# Shaping a nanobody against a phage tail protein

The starting design is a 124-residue nanobody (VHH) that sits against a largely hydrophobic patch on its target, a phage tail protein from Pseudomonadota. All structures and binding effects described here are computed, and none has been measured.

Target sequence, possibly one domain of the protein: MIISFSPVRMEERLTLEVDGDVVVINGAPFDFTPLPEGATLPREAILSDWFPGDVERVDGELSLTVRLPHGANAPEATRFPSQATVTANGIVDLPAYDVELKAEPEVQQ

Starting design: QVQLQESGGGLVQAGGSLKLSCTASGLLYEFFNMGWFRQIARKKREFVASISAFTGKTNYLDSVKGRFIISRDDAKNTLYLQMNSLKPEDTAVYYCAAGSFAGSSEDPDGYKYWGQGTQVTVSS

A model of the two together, with the target as the first chain:
């Protein structure tokens, strides 16, 4: 499965999991198994804002785009995310939502 | 605008048959899972039958299996429900619904577009 990311500043966070041709968004499954080879599923038929683009199957492989939430201080890796090639089931590692601001300055003498 | 319009409801005696139709416009019909739900009074809508996009896989409420047949004609953007051996407990308003390709087929929350309903009344 090839997942592209569309970064967007938003408060809702994303947990992304893949199980075969099933994409799980924050615990909600989206099963693309019925999509036949060579077909393109228009995004309108997914009925979820988490998928801003169409889904296609080419040479047995799904290609799709998922919105990637980020905060005001998101790192460059999140603002310009790389495409993920997902070959194993499970949680997909995502770029950080935000950069944690530096800890309070230490008082030093 | 997406619109779903049911037809074919009416009054029928127990043991009789009806065929419901649902025409769809304003959507790429062939990519949507389609379903029939029914509702008595102000109860929750009850799943009756569904048919998946592409595969045509069907699912049925246990109490209607063998009596009801769902089918779809993608060239006419039309969904059908053939209802045979009708019983008084089948009396309800029947709704056509269109749902996510990738979503649940039996949960009303998996369906975004709904028709206005057609009344089916089965008399004893």
């Amino acid at each position: 499965m090839i997942i592209s990311f569309s970064p967007v500043r938003m408060e809702e966070r994303l947990t992304l999991e893949v199980d075969g041709d099933v994409v799980v968004i924050n615990g909600a499954p989206f099963d693309f198994t019925p999509l036949p080879e060579g077909a393109t599923l228009p995004r309108e038929a997914i009925l979820s804002d988490w998928f801003p683009g169409d889904v296609e199957r080419v040479d047995g492989e799904l290609s799709l785009t998922v919105r990637l939430p980020h905060g005001a201080n998101a790192p460059e890796a999140t603002r310009f995310p790389s495409q993920a090639t997902v070959t194993a089931n499970g949680i997909v590692d995502l770029p950080a939502y935000d950069v944690e601001l530096k800890a309070e300055p230490e008082v030093q003498q | 605008q997406v619109q779903l319009q049911e037809s074919g409801g009416g009054l029928v005696q127990a043991g009789g048959s009806l065929k419901l139709s649902c025409t769809a416009s304003g959507l790429l019909y062939e990519f949507f899972n389609m379903g029939w739900f029914r509702q008595i009074a102000r109860k929750k809508r009850e799943f009756v039958a569904s048919i998946s996009a592409f595969t045509g896989k069907t699912n049925y409420l246990d109490s209607v299996k063998g009596r009801f047949i769902i089918s779809r004609d993608d060239a006419k953007n039309t969904l059908y429900l053939q209802m045979n051996s009708l019983k008084p407990e089948d009396t309800a308003v029947y709704y056509c619904a269109a749902g996510s390709f990738a979503g649940s087929s039996e949960d009303p929350d998996g369906y975004k577009y709904w028709g206005q309903g057609t009344q089916v009344t089965v008399s004893s």

Residues are numbered sequentially along each chain, without an antibody scheme. In the binder's CDR1 loop, Leu28 and Phe31 rest against target Pro42, Phe31 also meets target Leu41, and Phe32 lies against target Ala45 and Leu47. In CDR2, Phe54 touches target Pro36, and Thr55 touches target Pro34.

In CDR3, Phe101 nestles among target Phe32, Pro34, Leu35 and Leu41, while Ala102 lies along target Phe30, Asp31 and Phe32. Binder Ser100, Phe101 and Ala102 hydrogen-bond to the target backbone at Ile46, Ala45 and Asp31, respectively. Binder Ser100, Lys112 and Tyr113 gather around target Leu47.

Each step makes substitutions in the parent, the best binder design so far, and is compared with it.

## Step 1: Phe31→Asn/Tyr113→Trp

What happens when one aromatic residue turns polar and another grows?

Result: The pair is predicted to diminish binding sharply. In the parent, Phe31 covers target Leu41 and Pro42, and Tyr113 meets target Leu47. The variant cannot be placed reliably, and either substitution could be responsible.

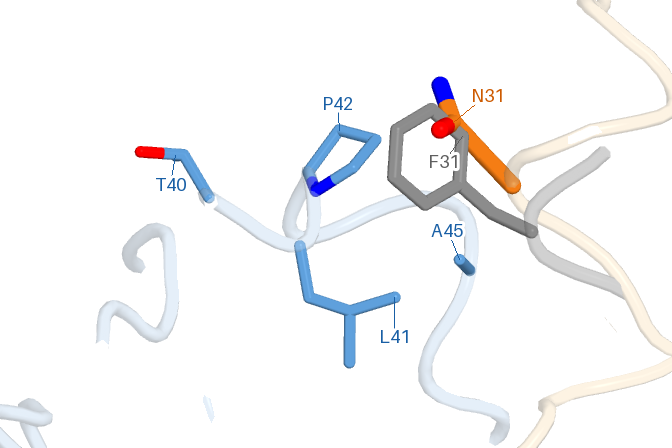
Phe31→Asn near target Leu41 and Pro42, with the old side chain gray, the new one orange and target residues blue. Here and below, any dashes link polar atoms that lie close in one sampled model; the text counts only contacts that most of the models share.

## Step 2: Ser100→Met

Can a long nonpolar side chain replace serine?

Result: The variant scores far below the parent. Ser100 hydrogen-bonds to the backbone of target Ile46 and touches target Leu47. No dependable pose emerges for methionine, which lacks the hydroxyl and may be too bulky.

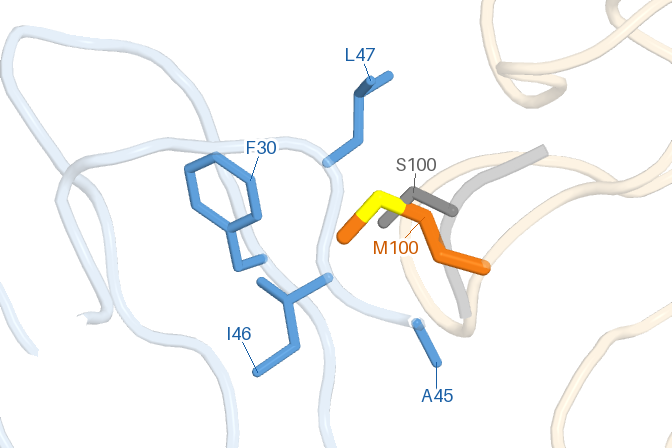
Ser100→Met beside target Ile46 and Leu47.

## Step 3: Gly99→Phe/Phe101→Glu

How does CDR3 respond to a ring at 99 and an acid at 101?

Result: The calculation strongly disfavors the pair. Gly99 only grazes target Leu47, whereas Phe101 sits among nonpolar side chains. Burying a charge there is plausibly costly, but the new pose is uncertain and the added ring may also matter.

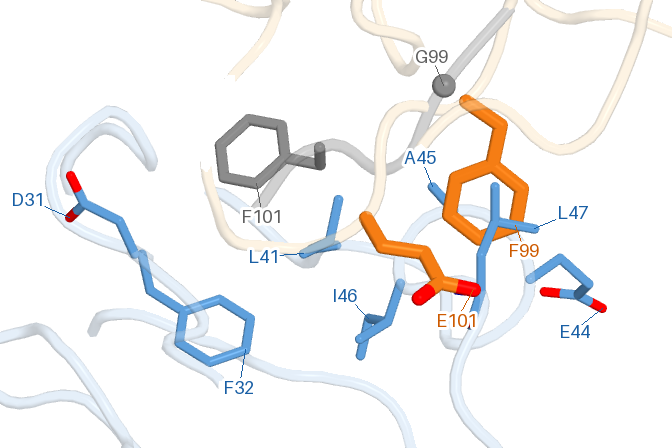
Gly99→Phe/Phe101→Glu, overlaid on the parent's pose, near target Phe32, Leu41 and Leu47.

## Step 4: Phe32→Asp/Ala102→Ile

What about an acid in CDR1 with a branched residue in CDR3?

Result: This is expected to be a much weaker binder. Aspartate removes the ring lying against target Ala45 and Leu47, and isoleucine may crowd the backbone pairing with target Asp31. Without a trustworthy pose, both explanations remain tentative.

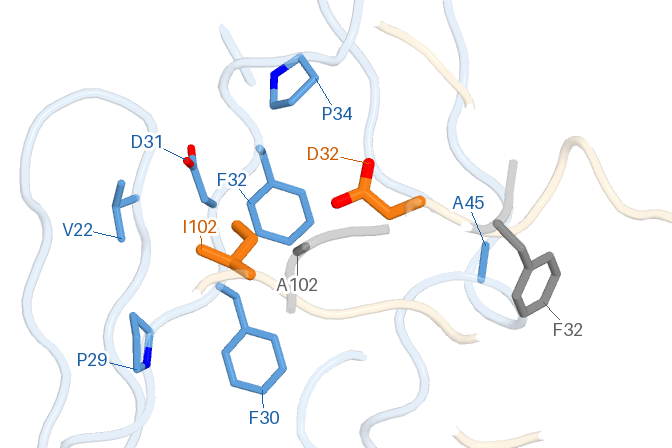
Phe32→Asp/Ala102→Ile, overlaid on the parent's pose, near target Phe30, Asp31 and Ala45.

## Step 5: Ser100→Asn/Ala102→Pro

Can these hydrogen-bonding positions take asparagine and proline?

Result: The pair is predicted to destabilize the complex greatly. The parent's residues bond to the backbones of target Ile46 and Asp31. Proline has no backbone NH and could disrupt such pairing, though the new contacts are unresolved and asparagine may contribute.

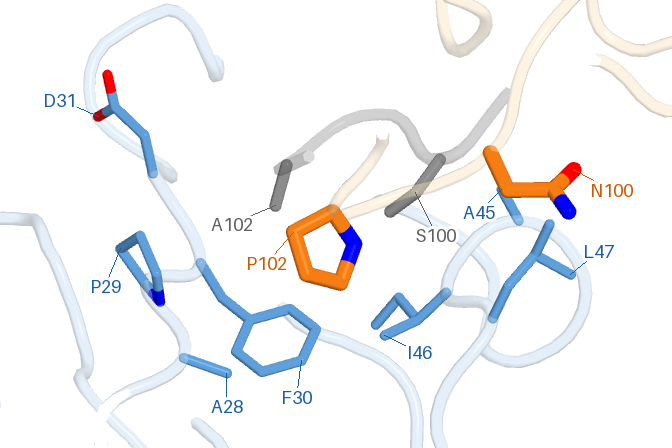
Ser100→Asn/Ala102→Pro near target Phe30, Asp31 and Ile46.

## Step 6: Tyr113→Lys

Can lysine do the work of tyrosine?

Result: Lysine scores far below the parent. Tyr113 leans against target Leu47, and a flexible, charged chain probably covers that leucine less well than a ring. The variant's own placement is unclear.

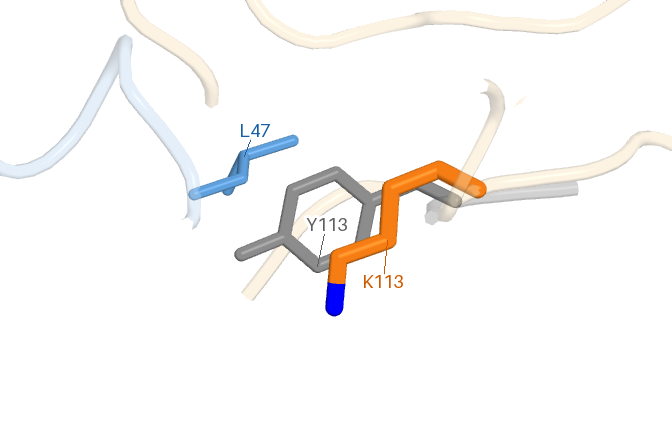
Tyr113→Lys beside target Leu47.

## Step 7: Phe31→Met/Gly99→Leu

What if both new side chains are nonpolar?

Result: The pair is heavily disfavored by the calculation. It yields no reliable pose. Methionine may fit target Leu41 and Pro42 less well than the ring does, or leucine may distort the loop where glycine brushes target Leu47.

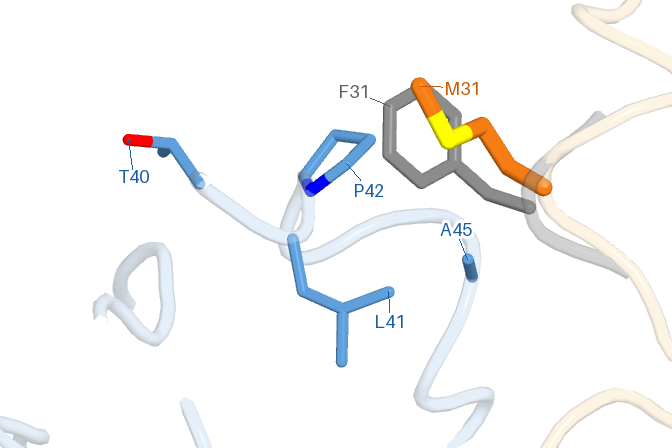
Phe31→Met, overlaid on the parent's pose, near target Leu41 and Pro42.

## Step 8: Phe101→Leu

How does a smaller hydrophobic residue fare at 101?

Result: Leucine is predicted to boost binding and is carried forward. It keeps contact with target Pro34, Leu35 and Leu41, while giving up target Phe32 and the backbone bond to target Ala45. Binder Ser100 now bonds to that alanine's backbone, and binder Phe54 reaches target Ala39. The smaller side chain may let its neighbors settle closer.

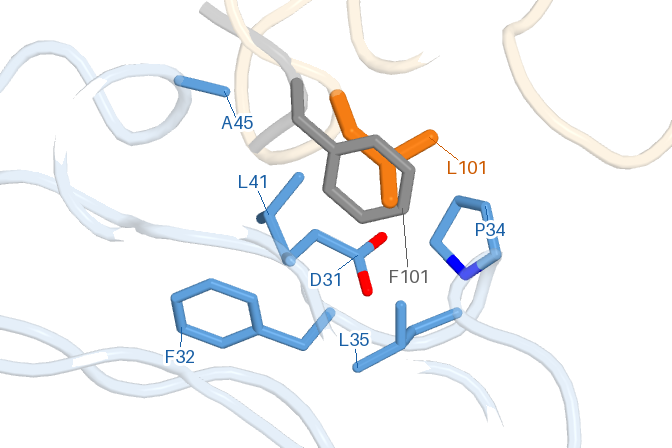
Phe101→Leu among target Pro34, Leu35 and Leu41.

## Step 9: Ser52→Asn/Phe54→Leu

What does the same swap do in CDR2, alongside a new asparagine?

Result: The variant is expected to be a far weaker binder. Phe54 spans target Leu35, Pro36 and Ala39, while Ser52 scarcely reaches target Pro34. Losing the ring is a plausible cause, but neither substitution is tested alone and the new pose is uncertain.

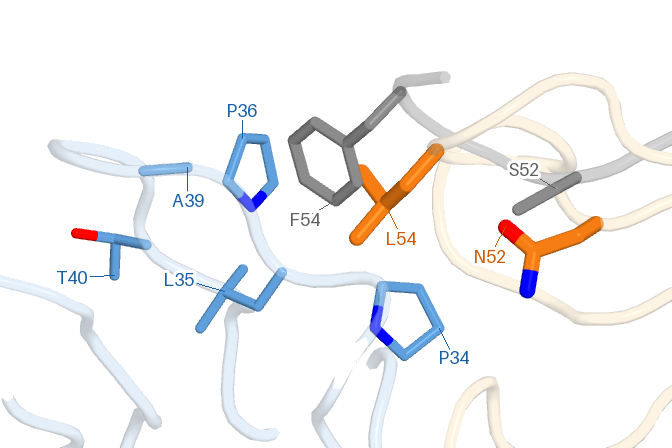
Ser52→Asn/Phe54→Leu near target Pro34, Pro36 and Ala39.

## Step 10: Phe31→Gln

Can an amide stand in for the ring at 31?

Result: Glutamine is predicted to diminish binding severely. Phe31 covers target Leu41 and Pro42, and its replacement leaves no convincing pose. This suggests that the site needs a nonpolar partner.

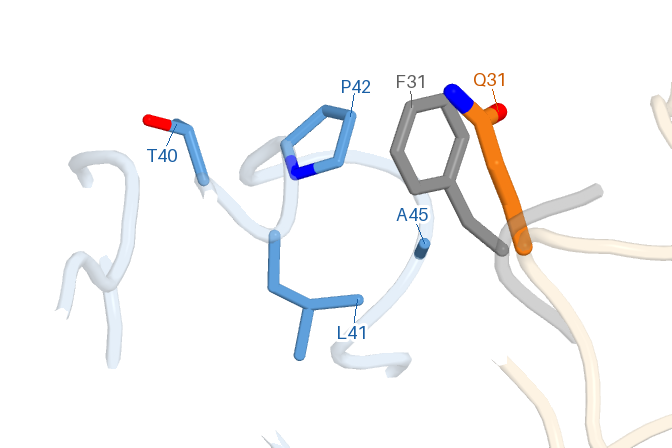
Phe31→Gln, overlaid on the parent's pose, near target Leu41 and Pro42.

## Step 11: Gly103→Arg/Glu106→Leu

What follows from adding a base and removing an acid farther along CDR3?

Result: The pair scores above the parent and replaces it. Neither original residue touches the target steadily. Arg103 now lies against target Phe30 and hydrogen-bonds to the backbone of target Pro29, while Leu106 makes no lasting contact. Some packing is lost, between binder Phe54, Leu101 and Ala102 and target Ala39, Leu35 and Asp31, respectively. Arginine's reach may explain the gain, but its share cannot be separated from leucine's.

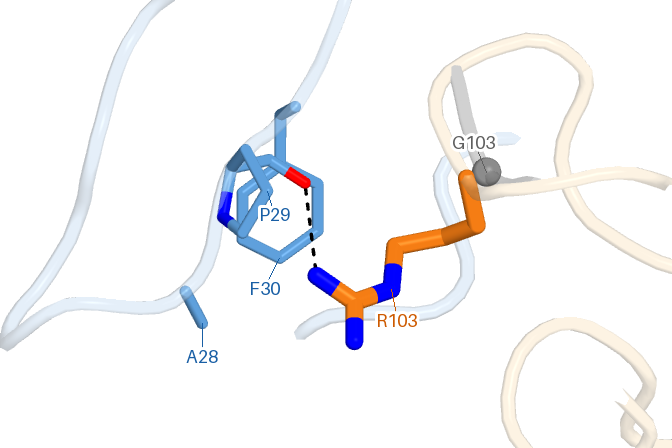
Gly103→Arg beside target Pro29 and Phe30.

## Step 12: Tyr111→Phe

Does this tyrosine's hydroxyl matter?

Result: The variant scores about level with the parent, which is retained. Neither ring engages the target consistently, so the hydroxyl probably contributes little.

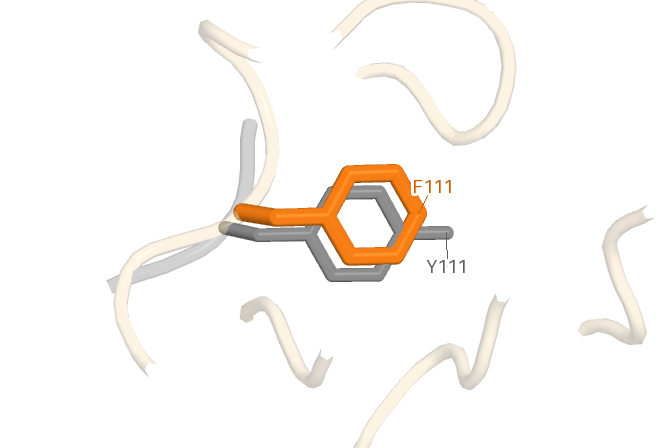
Tyr111→Phe, with no target residue near enough to be drawn.

## Step 13: Gly99→Ile/Ala102→His

What happens when two small CDR3 residues grow?

Result: The pair is predicted to destabilize the complex. His102 keeps alanine's contacts, adds packing against target Asp31 and Ile46, and bonds to the latter's backbone. Binder Leu101 also regains target Leu35. However, binder Ser100 loses its bond and packing with target Ile46, Thr55 leaves target Pro34, and Ile99 finds no steady partner. Histidine may displace serine, so that new contacts come at the price of old ones.

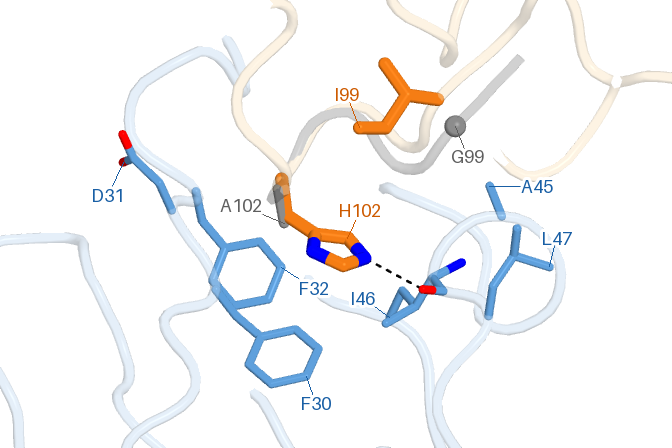
Gly99→Ile/Ala102→His near target Asp31, Ile46 and Leu47.

## Step 14: Leu101→Ile/Ser105→Pro

How do a shifted branch point and a proline affect the loop?

Result: The pair is predicted to stabilize the complex and is carried forward. Ile101 keeps target Pro34 and Leu41 and recovers target Leu35. Binder Phe54 gains target Ala39 and Leu41, while Phe31 leaves target Leu41 and Thr55 leaves target Pro34. Pro105, like serine, has no steady target contact but may stiffen the loop. Either substitution could supply the benefit.

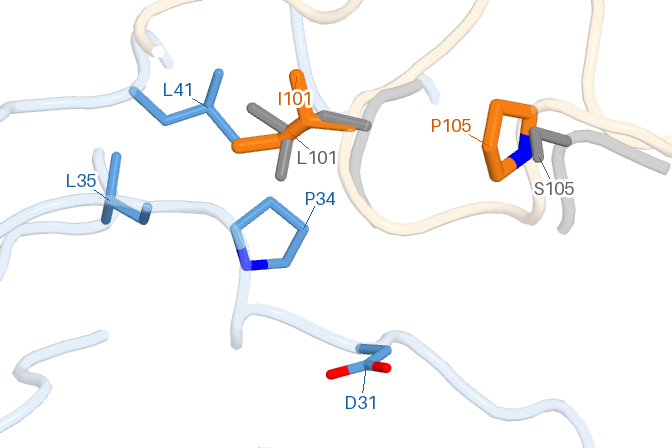
Leu101→Ile/Ser105→Pro with target Pro34, Leu35 and Leu41.

## Step 15: Gly99→Asn/Arg103→Gly

What if glycine leaves position 99 and returns to 103?

Result: The variant scores far below the parent. Asn99 skims target Leu47 as glycine does, but arginine's contact with target Phe30 disappears. Binder Phe54 also loses target Leu35, Ala39 and Leu41. These losses apparently outweigh Phe31's new contacts with target Leu41 and Ala45, and Ser100's bond to that alanine's backbone.

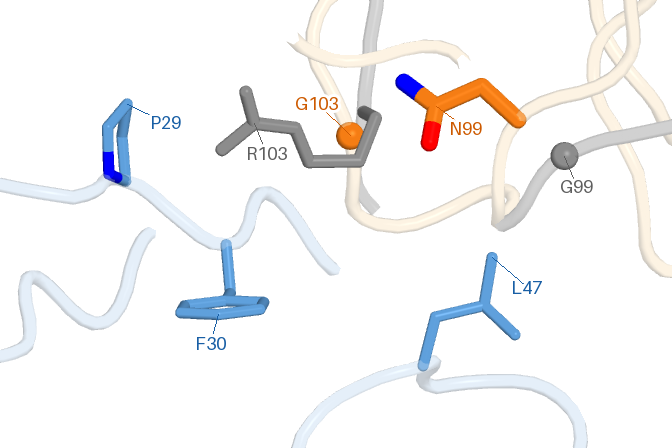
Gly99→Asn/Arg103→Gly near target Pro29, Phe30 and Leu47.

## Step 16: Gly99→Ser/Ile101→Thr

Do small hydroxyl side chains suit these positions?

Result: The calculation disfavors them by a wide margin. Ile101 fits against target Pro34, Leu35 and Leu41, where threonine would offer less nonpolar surface. Serine may also alter the loop near target Leu47, but the pose is too uncertain to tell.

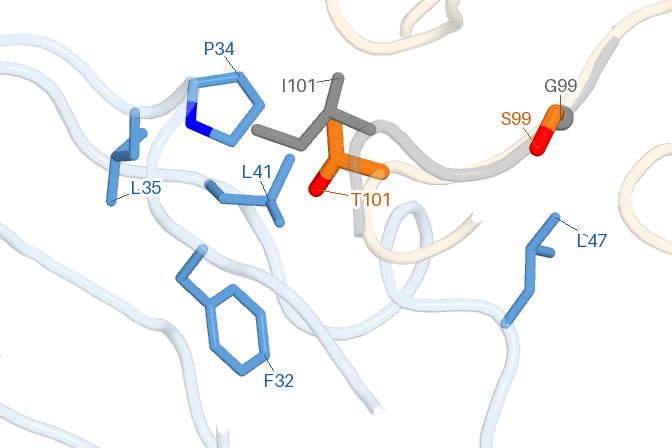
Gly99→Ser/Ile101→Thr, overlaid on the parent's pose, near target Leu35, Leu41 and Leu47.

## Step 17: Phe31→Leu

How does leucine compare with phenylalanine at 31?

Result: The variant is expected to be a weaker binder. Leu31 holds target Pro42 and adds target Ala45, but binder Leu28 loses that proline, and Phe54 loses target Ala39 and Leu41. The ring may help position neighboring side chains.

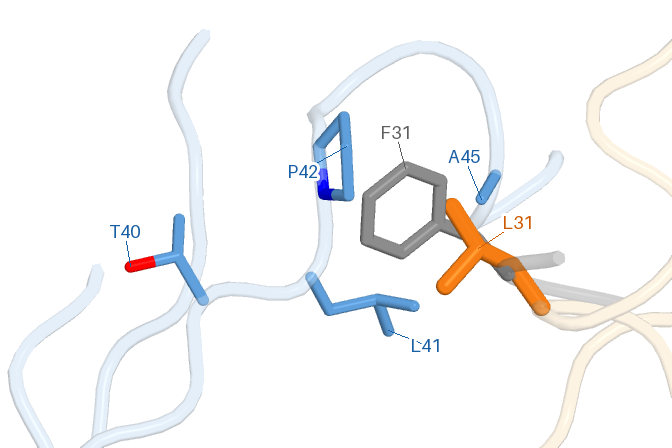
Phe31→Leu beside target Pro42 and Ala45.

## Step 18: Leu28→Asn/Gly99→Tyr

What comes of an amide at 28 and a large ring at 99?

Result: The pair is predicted to diminish binding greatly. Asparagine may weaken leucine's nonpolar contact with target Pro42, and tyrosine may not fit where glycine grazes target Leu47. No reliable pose is available to distinguish these possibilities.

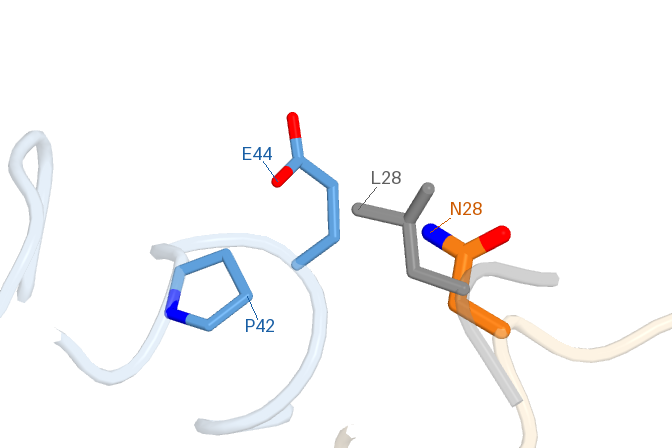
Leu28→Asn near target Pro42 and Glu44.

## Step 19: Phe31→Gln

How does glutamine fare now that CDR3 has changed?

Result: It again scores far below the parent. Gln31 keeps the ring's contact with target Pro42, but binder Leu28 loses its own. That alone hardly explains so large a drop. Since leucine costs less here, glutamine's polarity probably adds to the penalty.

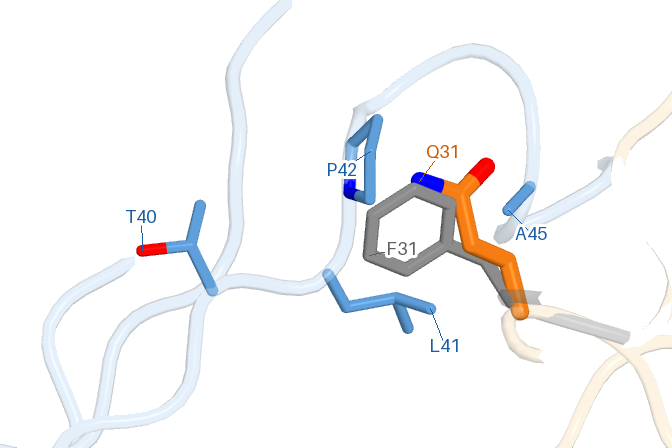
Phe31→Gln near target Leu41, Pro42 and Ala45.

## The final design

The best design comes from step 14. It carries Phe101→Ile/Gly103→Arg/Ser105→Pro/Glu106→Leu, has a confidently modelled interface, and is expected to be a much stronger binder than the starting design.

Final sequence: QVQLQESGGGLVQAGGSLKLSCTASGLLYEFFNMGWFRQIARKKREFVASISAFTGKTNYLDSVKGRFIISRDDAKNTLYLQMNSLKPEDTAVYYCAAGSIARSPLDPDGYKYWGQGTQVTVSS

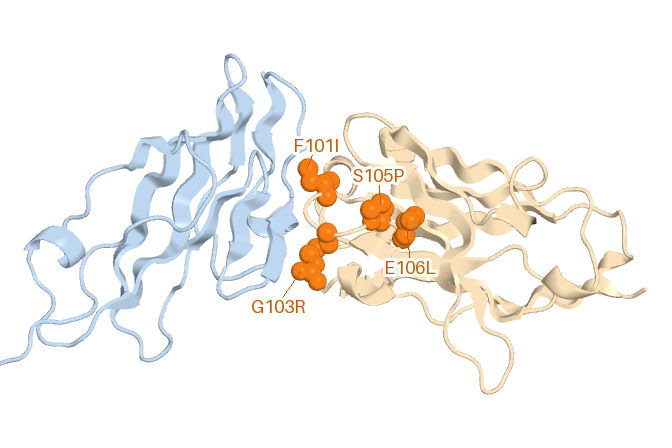
The final complex, with the target pale blue, the binder pale orange and side chains that differ from the start as orange spheres.

## What this target wants from a binder

The predictions favor nonpolar side chains over the target's prolines and leucines, supported by hydrogen bonds to its backbone. Binder position 101, facing target Pro34, Leu35 and Leu41, does best with a branched aliphatic residue. Single substitutions support keeping Phe31 against target Pro42, Tyr113 against target Leu47, and the small Ser100 bonded to target Ile46.

Evidence from paired substitutions is less direct. It favors hydrophobic binder residues at 28, 32 and 54, a small Ala102 pairing with the backbone of target Asp31, and Arg103 reaching target Phe30. Binder Pro105 and Leu106 accompany predicted gains without steady target contacts.

The predictions argue against polar or charged replacements at the hydrophobic contacts, and against extra bulk at binder positions 100 and 102. Keeping Gly99 also looks prudent: every variant that replaces it scores lower, although each carries a second substitution.